Changing a minibinder against a Terrisporobacter DUF2284 protein

A tryptophan in a target loop, touched by two binder helices, marks this site on the DUF2284 domain-containing protein from Terrisporobacter. All structures and binding effects here are model predictions, and experiments might show otherwise.

Target: MSELSYLNNSYVTEVFYKKIKVEDIIEDYIDVNTFLECCKQCPNYDTRWSCPPYDFDVIEYWKNYRYLHVLGYKFIFEEDVVLKTYDEEELNLFIKELFRKQMEFFYDKTKYLEEKYEDSISLAWGKCYKCDECTRKQSKKCRYENDLRYSIESLGGNVDKLSKDLFNIELKWAQRGKLPQYYFNSIGLLTKEDITITKDEF

Starting binder, 78 residues: NILSPDIREKIIEGIEIMKEWLREDGKEELEEVQMTKEEVEKLDDKTLIKLFFKLADDLGIEAEPPFSSGFFQHFRIN

In silico complex, binder last:
């Protein structure tokens, strides 16, 4: 308990923003064959409403918009916590809670942006965490159908390549019982118009 | 080819990391753990993807596709 409290105060967040054309995302950051084959073998396949298979074409989904606004959040850990080795289960609980808090923050922020900018839709970071068990496993409708959001990666986007190309940030490999120097998570906003979003709006 | 070269490289890196984790767990006798890096690098793309998810299953973790931020930054224990 106190170790988790200490960890919650041992990082700072840095924010990044870039706007990119959807046509460039499709051309340079989506490899349809890679996406389809990897997803078919992923254990999340057909078990989450936010994951494939879809009843729509992923490329056509992207083509409904002209711009992707990529918002990146870098969580930078203090050296003392990076050097330490933790119990794996305890660390996993911290990471899960850290990312859950970030998903709630992103949800609130993206709802605001979607209301402000007509005909926009947000892309969440990662897979949906809204339910303990997704209703797709039971072939039932999503409990929060109107709040269902895809992510850049669940629509085939190569987030590793995007992070490197847009922000010069390399994603860190997980290590058992250790925190990396940083995590980097990206969300998106798809828009039809060439708008400008400032860092203050994130 | 099914995989872009950069994705193929990242899958191989993930495979090698998970093989080391399985050795740490005392599961070095598994065939997939005994495969050398050189042997892994010669596998076709479909077999590489299958190997990656097989190793994750051996570890009891929920792996994500290699283009996902979750693929790099954390693994979930089921």
């Amino acid at each position: 308990m106190s170790e988790l409290s200490y960890l919650n105060n041992s990082y700072v967040t840095e924010v990044f923003y870039k706007k990119i054309k959807v046509e460039d995302i499709i051309e340079d950051y989506i490899d349809v064959n890679t996406f389809l084959e990897c997803c078919k073998q992923c254990p999340n396949y057909d078990t989450r409403w936010s994951c494939p298979p879809y009843d729509f074409d992923v490329i056509e989904y992207w083509k409904n918009y002209r711009y992707l606004h990529v918002l990146g959040y870098k969580f930078i850990f203090e050296e003392d916590v990076v050097l330490k080795t933790y119990d794996e289960e305890e660390l996993n609980l911290f990471i899960k809670e850290l990312f859950r808090k970030q998903m709630e923050f992103f949800y609130d922020k993206t709802k605001y942006l979607e209301e402000k900018y007509e005909d926009s839709i947000s892309l969440a970071w990662g897979k949906c965490y809204k339910c303990d068990e997704c209703t797709r496993k039971q072939s039932k409708k999503c409990r929060y159908e109107n709040d269902l959001r895809y992510s850049i990666e669940s629509l085939g986007g190569n987030v590793d390549k995007l992070s490197k190309d847009l922000f010069n940030i390399e994603l860190k490999w997980a290590q058992r019982g250790k925190l990396p120097q940083y995590y980097f998570n990206s969300i998106g906003l798809l828009t039809k118009e060439d708008i400008t979003i400032t860092k203050d709006e994130f | 080819n099914i995989l872009s070269p950069d994705i193929r490289e990242k899958i191989i890196e993930g495979i090698e990391i998970m093989k080391e984790w399985l050795r740490e767990d005392g599961k070095e006798e598994l065939e997939e753990v005994q495969m050398t890096k050189e042997e892994v690098e010669k596998l076709d793309d479909k077999t590489l993807i299958k190997l990656f998810f097989k190793l994750a299953d051996d570890l009891g973790i929920e792996a994500e596709p290699p283009f996902s931020s979750g693929f790099f930054q954390h693994f979930r224990i089921n």

Each design changes the reference, the best binder so far, and is compared with it.

1. Problem. Binder loop residue Ile77 only grazes target Asn92. What does Ile77→Arg do? Solution. The design scores above the starting binder and becomes the reference. Arg77 forms a salt bridge with target Glu88, which probably outweighs its proximity to the positive target Arg176.

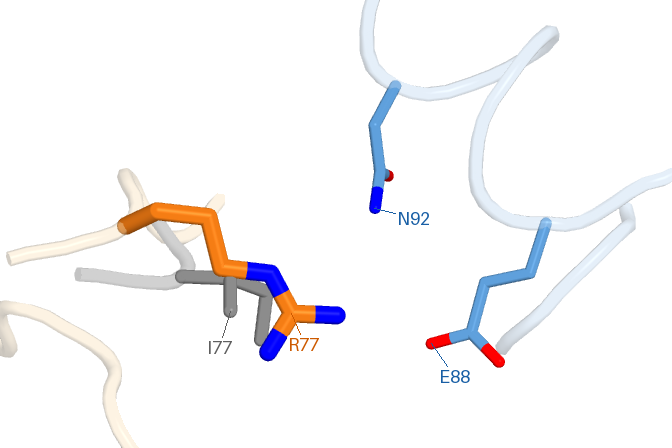
Ile77→Arg near target Glu88 and Asn92, with the old side chain gray, the new one orange and target residues blue. The close-ups each come from a single predicted structure, whose polar contacts are dashed; only those that persist from model to model count as bonds in the text.

2. Problem. Pro66, in a binder loop, rests on target Cys38. How does Pro66→Ile fare? Solution. It scores below the reference. Ile66 still meets Cys38, but binder Leu3, Ser4 and Ile7 lose target Thr34. Proline's rigidity may help align this end of the interface.

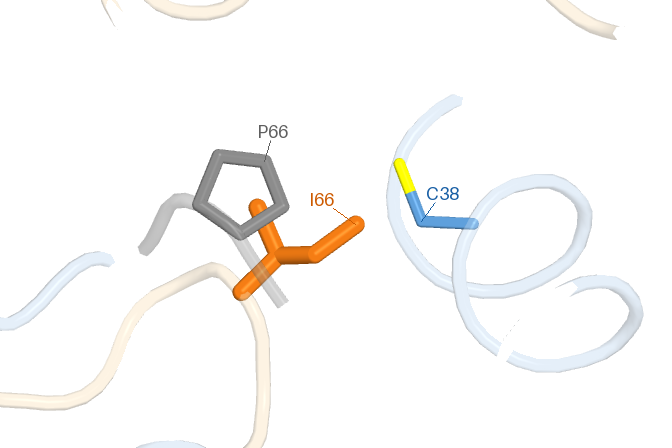
Pro66→Ile beside target Cys38.

3. Problem. Binder Phe53, in helix 3, lies against target Gln41, Cys42 and Pro43. In helix 4, Gly70 has no steady partner, while Phe72 touches target Asp160, Leu171 and Trp173. What follows from Phe53→Tyr, Gly70→Ser and Phe72→Arg? Solution. Together they are predicted to stabilize the complex, and all carry forward. Tyr53 adds a hydrogen bond to the target's Cys38 backbone, Ser70 reaches target Trp125, and Arg72 pairs with Asp160 while still touching Trp173. Any of these could contribute.

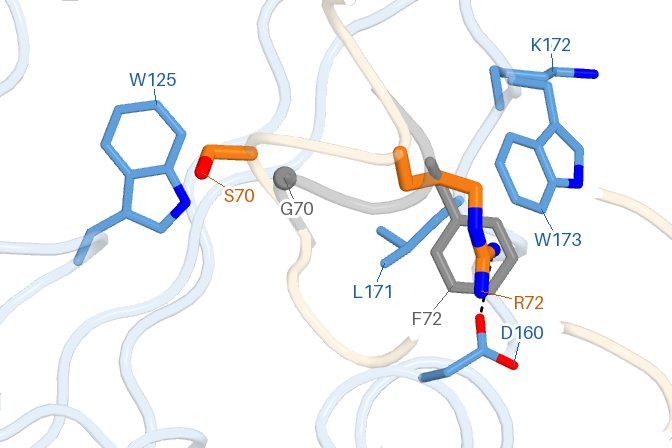
Phe72→Arg and Gly70→Ser with target Trp125, Asp160, Leu171, Lys172 and Trp173.

4. Problem. Just past helix 4, binder His74 contacts target Ile95 and Phe99. What is the effect of His74→Asn? Solution. The change is predicted to destabilize the complex. Asn74 keeps Phe99 but loses Ile95, suggesting that a ring covers this nonpolar patch better than a small amide.

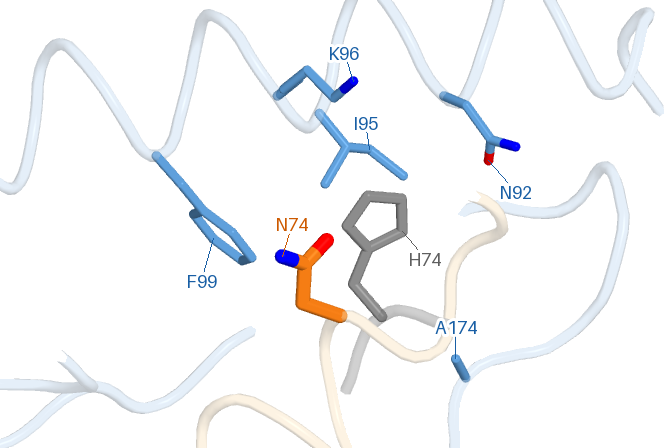
His74→Asn among target Asn92, Ile95, Lys96, Phe99 and Ala174.

5. Problem. Binder Asp25 (helix 1), Arg72 and Arg77 form salt bridges with target Arg176, Asp160 and Glu88, respectively. How do Asp25→Glu, Arg72→Tyr and Arg77→Leu fare together? Solution. This design scores far below the reference. Glu25 preserves its bridge, but neither Tyr72 nor Leu77 holds a steady contact. Losing the arginines is a plausible cause, though the effects are not separated.

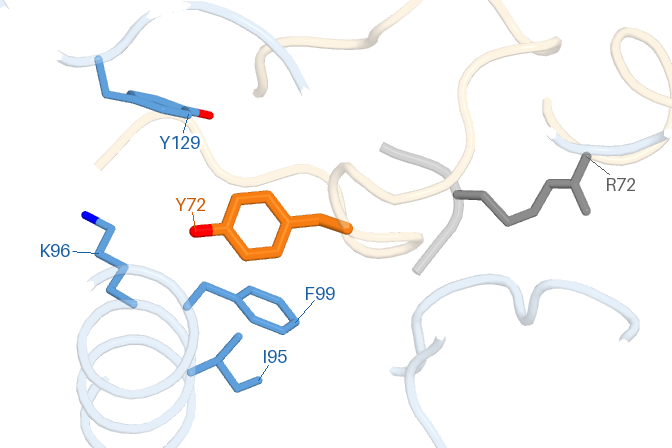
Arg72→Tyr, with the old binder laid onto the new pose, near target Ile95, Lys96, Phe99 and Tyr129.

6. Problem. What does Arg77→Leu do alone, where the binder's arginine pairs with target Glu88? Solution. It scores below the reference, though less severely than design 5. Leu77 merely brushes target Asn92, as isoleucine did. This position seems to prefer a long, polar side chain.

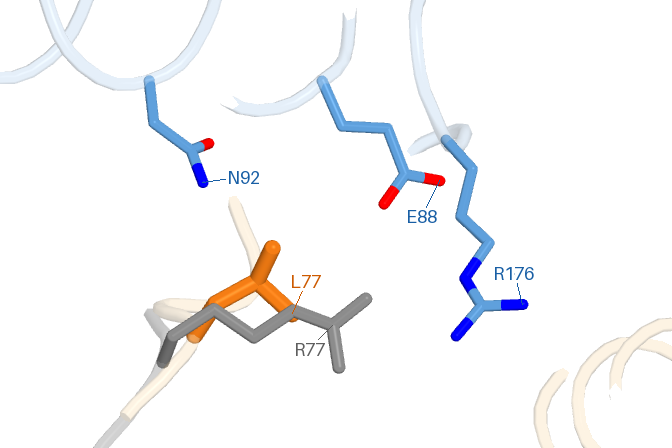
Arg77→Leu with target Glu88, Asn92 and Arg176.

7. Problem. Binder Arg72 pairs with target Asp160 and lies along target Lys172 and Trp173. What happens on reverting it, Arg72→Phe? Solution. The reversal is predicted to destabilize the complex. Phe72 touches Asp160, Trp173 and target Leu171 but cannot form a salt bridge. This supports a share for Arg72 in design 3's gain.

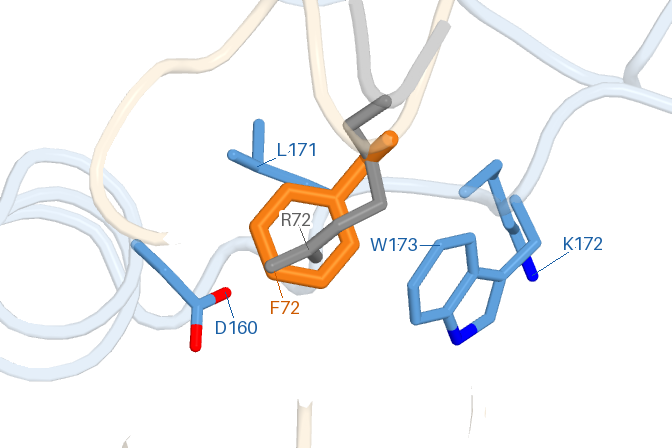
Arg72→Phe with target Asp160, Leu171, Lys172 and Trp173.

8. Problem. Near the binder's N-terminus, Ser4 touches target Asp31 and makes a backbone hydrogen bond with target Thr34. What does Ser4→Asn do? Solution. It scores about level with the reference, which keeps serine. Asn4 retains the Thr34 bond and loses Asp31, so the latter contact appears to matter little.

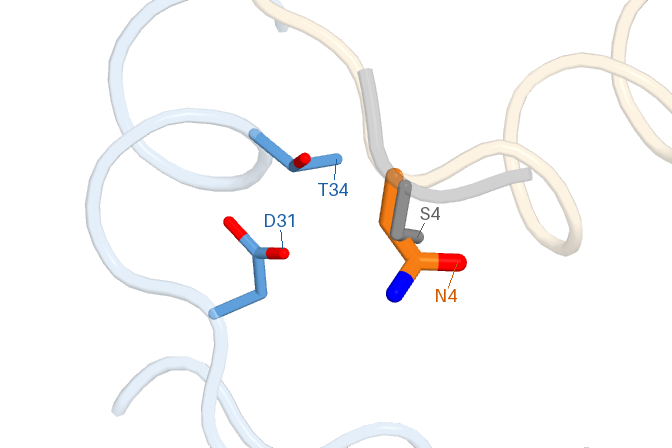
Ser4→Asn near target Asp31 and Thr34.

9. Problem. Binder Gln73, in helix 4, lies against target Tyr183 and hydrogen-bonds to Asn185 and the Phe184 backbone on the same strand. How does Gln73→Lys fare? Solution. It is predicted to destabilize the complex greatly. Lys73 finds no steady partner. Glutamine's amide can both donate and accept hydrogen bonds, whereas lysine only donates and brings a charge, which probably suits this strand poorly.

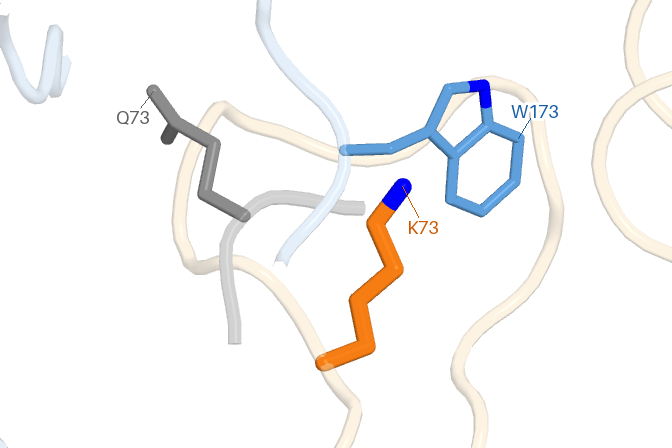
Gln73→Lys, with the old binder laid onto the new pose, near target Trp173.

10. Problem. Binder loop residue Phe75 sits against target Trp173 and Ala174. What follows from Phe75→Glu? Solution. The result scores below the reference. Glu75 gains a salt bridge with target Arg176 but gives up the ring's contacts, which are apparently worth more.

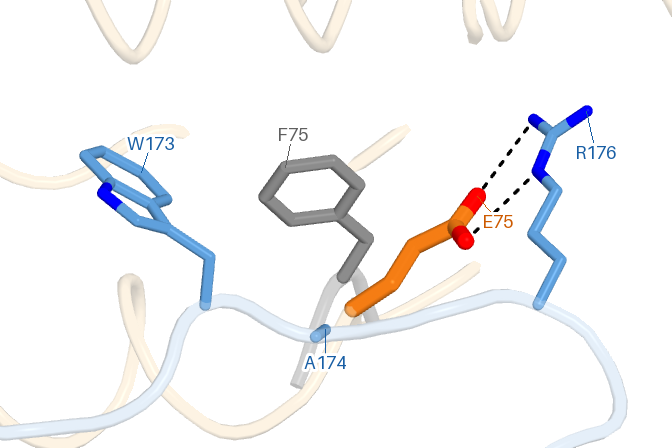
Phe75→Glu with target Trp173, Ala174 and Arg176.

11. Problem. Binder Lys46, in helix 3, touches target Glu37; loop residue Glu64 pairs with target Lys127, and Arg72 with target Asp160. What do Lys46→Glu, Glu64→Gly and Arg72→Tyr do? Solution. The combination is predicted to destabilize the complex. Glu46 puts a negative charge near Glu37, Gly64 loses Lys127, and Tyr72 offers Asp160 only a hydrogen bond. Each plausibly worsens the charge match, but none can be singled out.

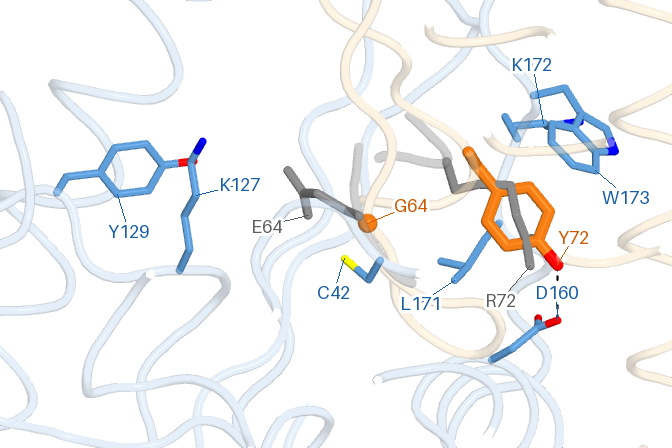
Arg72→Tyr and Glu64→Gly with target Cys42, Lys127, Tyr129, Asp160, Leu171, Lys172 and Trp173.

12. Problem. Binder Asp25 forms a salt bridge with target Arg176. How does Asp25→Trp compare? Solution. Tryptophan scores below aspartate. It leans on Arg176, but the bridge disappears, as does binder Trp21's backbone hydrogen bond with that arginine. An acid seems the better partner.

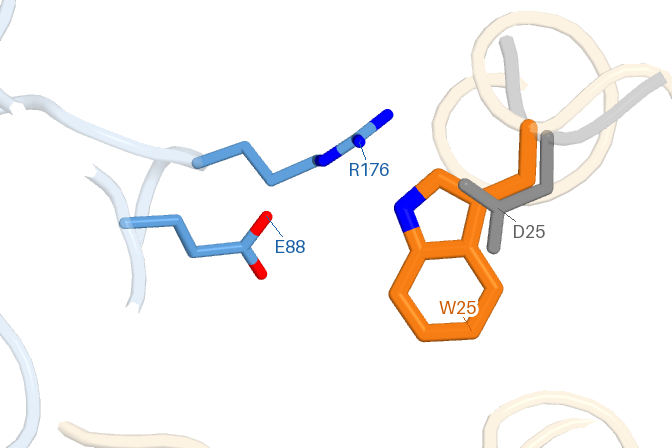
Asp25→Trp near target Glu88 and Arg176.

13. Problem. Binder loop residue Leu3 touches target Thr34, and Glu13, in helix 1, hydrogen-bonds to target Trp173. Loop residue Ala63 touches target Pro43 and makes a backbone hydrogen bond with target Asn44. What comes of Leu3→Phe, Glu13→Tyr and Ala63→Val? Solution. The design scores far below the reference. Phe3 extends to target Glu37 and Cys38, but Tyr13 touches Trp173 without the hydrogen bond, Val63 has no steady contact, and binder Ser4 loses Thr34. The added bulk may disturb the fit, though which change is responsible is unclear.

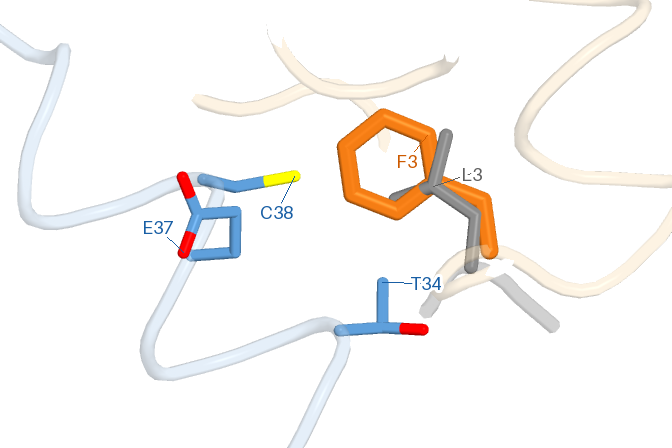
Leu3→Phe with target Thr34, Glu37 and Cys38.

14. Problem. What does Phe75→Leu do at the binder's contact with target Trp173 and Ala174? Solution. It is predicted to destabilize the complex. Leu75 loses Trp173 and only skims Ala174. Read with design 10, this suggests that the position needs the ring's size and shape, beyond simply being nonpolar.

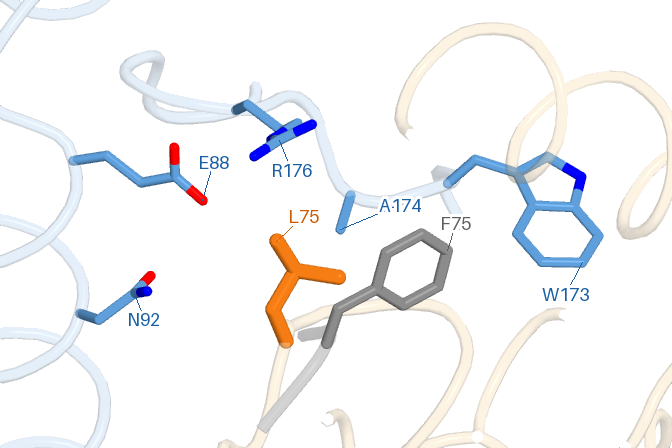
Phe75→Leu among target Glu88, Asn92, Trp173, Ala174 and Arg176.

15. Problem. Binder Arg72 spans target Asp160, Lys172 and Trp173. How does Arg72→Leu fare? Solution. Leucine scores below arginine. Like phenylalanine, it touches Asp160, Trp173 and target Leu171 and keeps the backbone hydrogen bond with target Ala174. The missing positive charge is again the likely cost.

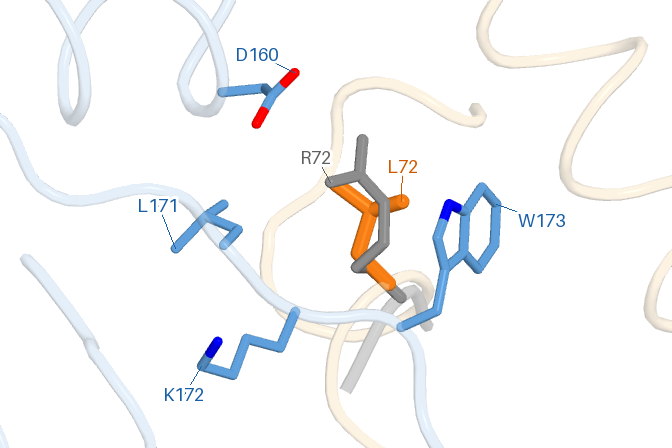
Arg72→Leu with target Asp160, Leu171, Lys172 and Trp173.

16. Problem. Binder Glu13 hydrogen-bonds to target Trp173. In the loop before helix 4, Glu62 pairs with target Arg48 and Lys127, and Phe67 nestles against target Phe35, Cys38 and Glu153. What do Glu13→Leu, Glu62→Lys and Phe67→Trp do? Solution. A large destabilization of the complex is predicted. Trp67 keeps its neighbors and adds target Asn158 and Asp160, but Leu13 loses the hydrogen bond and Lys62 faces the like charge of Arg48. The charge reversal is a reasonable suspect, although it is not tested alone.

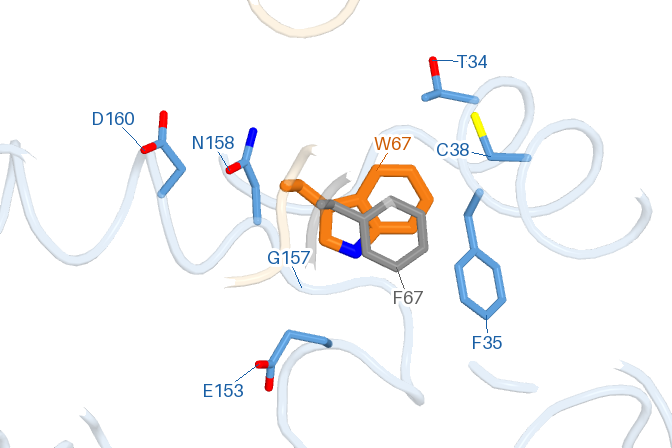
Phe67→Trp among target Thr34, Phe35, Cys38, Glu153, Gly157, Asn158 and Asp160.

17. Problem. Binder Ala63 touches target Pro43 and makes a backbone hydrogen bond with target Asn44. What is the effect of Ala63→Pro? Solution. It scores above the reference and replaces it. Pro63 keeps those contacts and adds a backbone hydrogen bond with target Lys127. Proline may hold the loop in a favorable shape, which the valine of design 13 would not. Elsewhere, binder Arg77 trades its bridge to target Glu88 for contact with target Asn92, so that bridge appears dispensable.

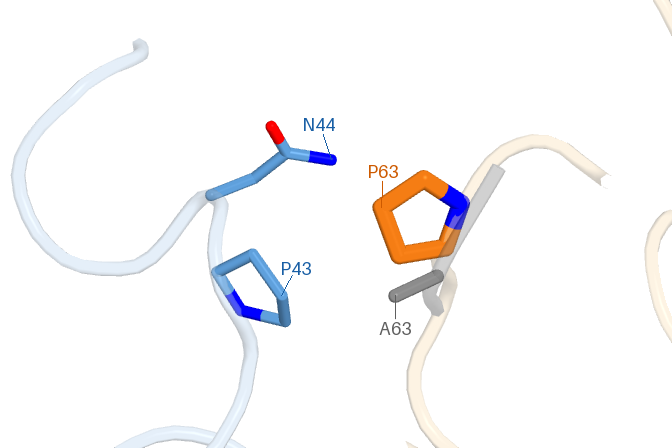
Ala63→Pro beside target Pro43 and Asn44.

Design 17 is the best overall, scoring far above the starting binder with a confidently predicted interface. It carries Phe53→Tyr, Ala63→Pro, Gly70→Ser, Phe72→Arg and Ile77→Arg.

Final binder: NILSPDIREKIIEGIEIMKEWLREDGKEELEEVQMTKEEVEKLDDKTLIKLFYKLADDLGIEPEPPFSSSFRQHFRRN

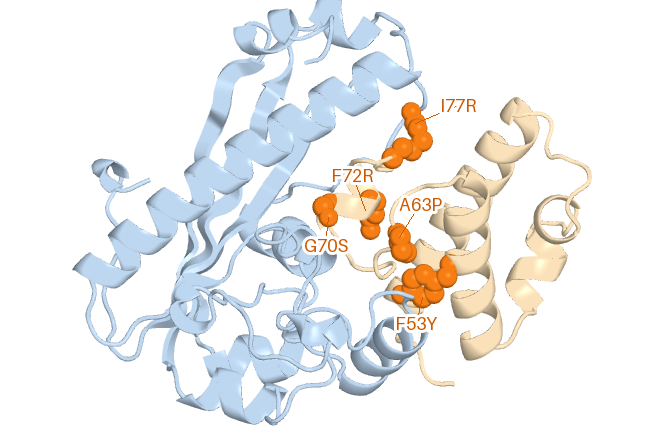
The final complex, with the target pale blue, the binder pale orange and side chains that differ from the start as orange spheres.

The predictions favor a binder whose helix 4 and following loop meet the target around Trp173. They favor arginine at binder position 72 for target Asp160, glutamine at 73 for the target strand at Tyr183 to Asn185, histidine at 74 over target Ile95 and Phe99, and phenylalanine at 75 against Trp173. At 77, arginine is preferred to branched nonpolar residues, though its partner varies.

Elsewhere they favor prolines at binder positions 63 and 66 and an acid at 25 facing target Arg176. Binder Tyr53, Ser70, Glu13, Glu62 and Glu64 also belong to the favored pattern, but are tested only in combinations. The predictions argue against uncharged residues at 72, lysine at 73, shrinking the rings at 74 and 75 and, less certainly, placing like charges beside target Glu37 or Arg48.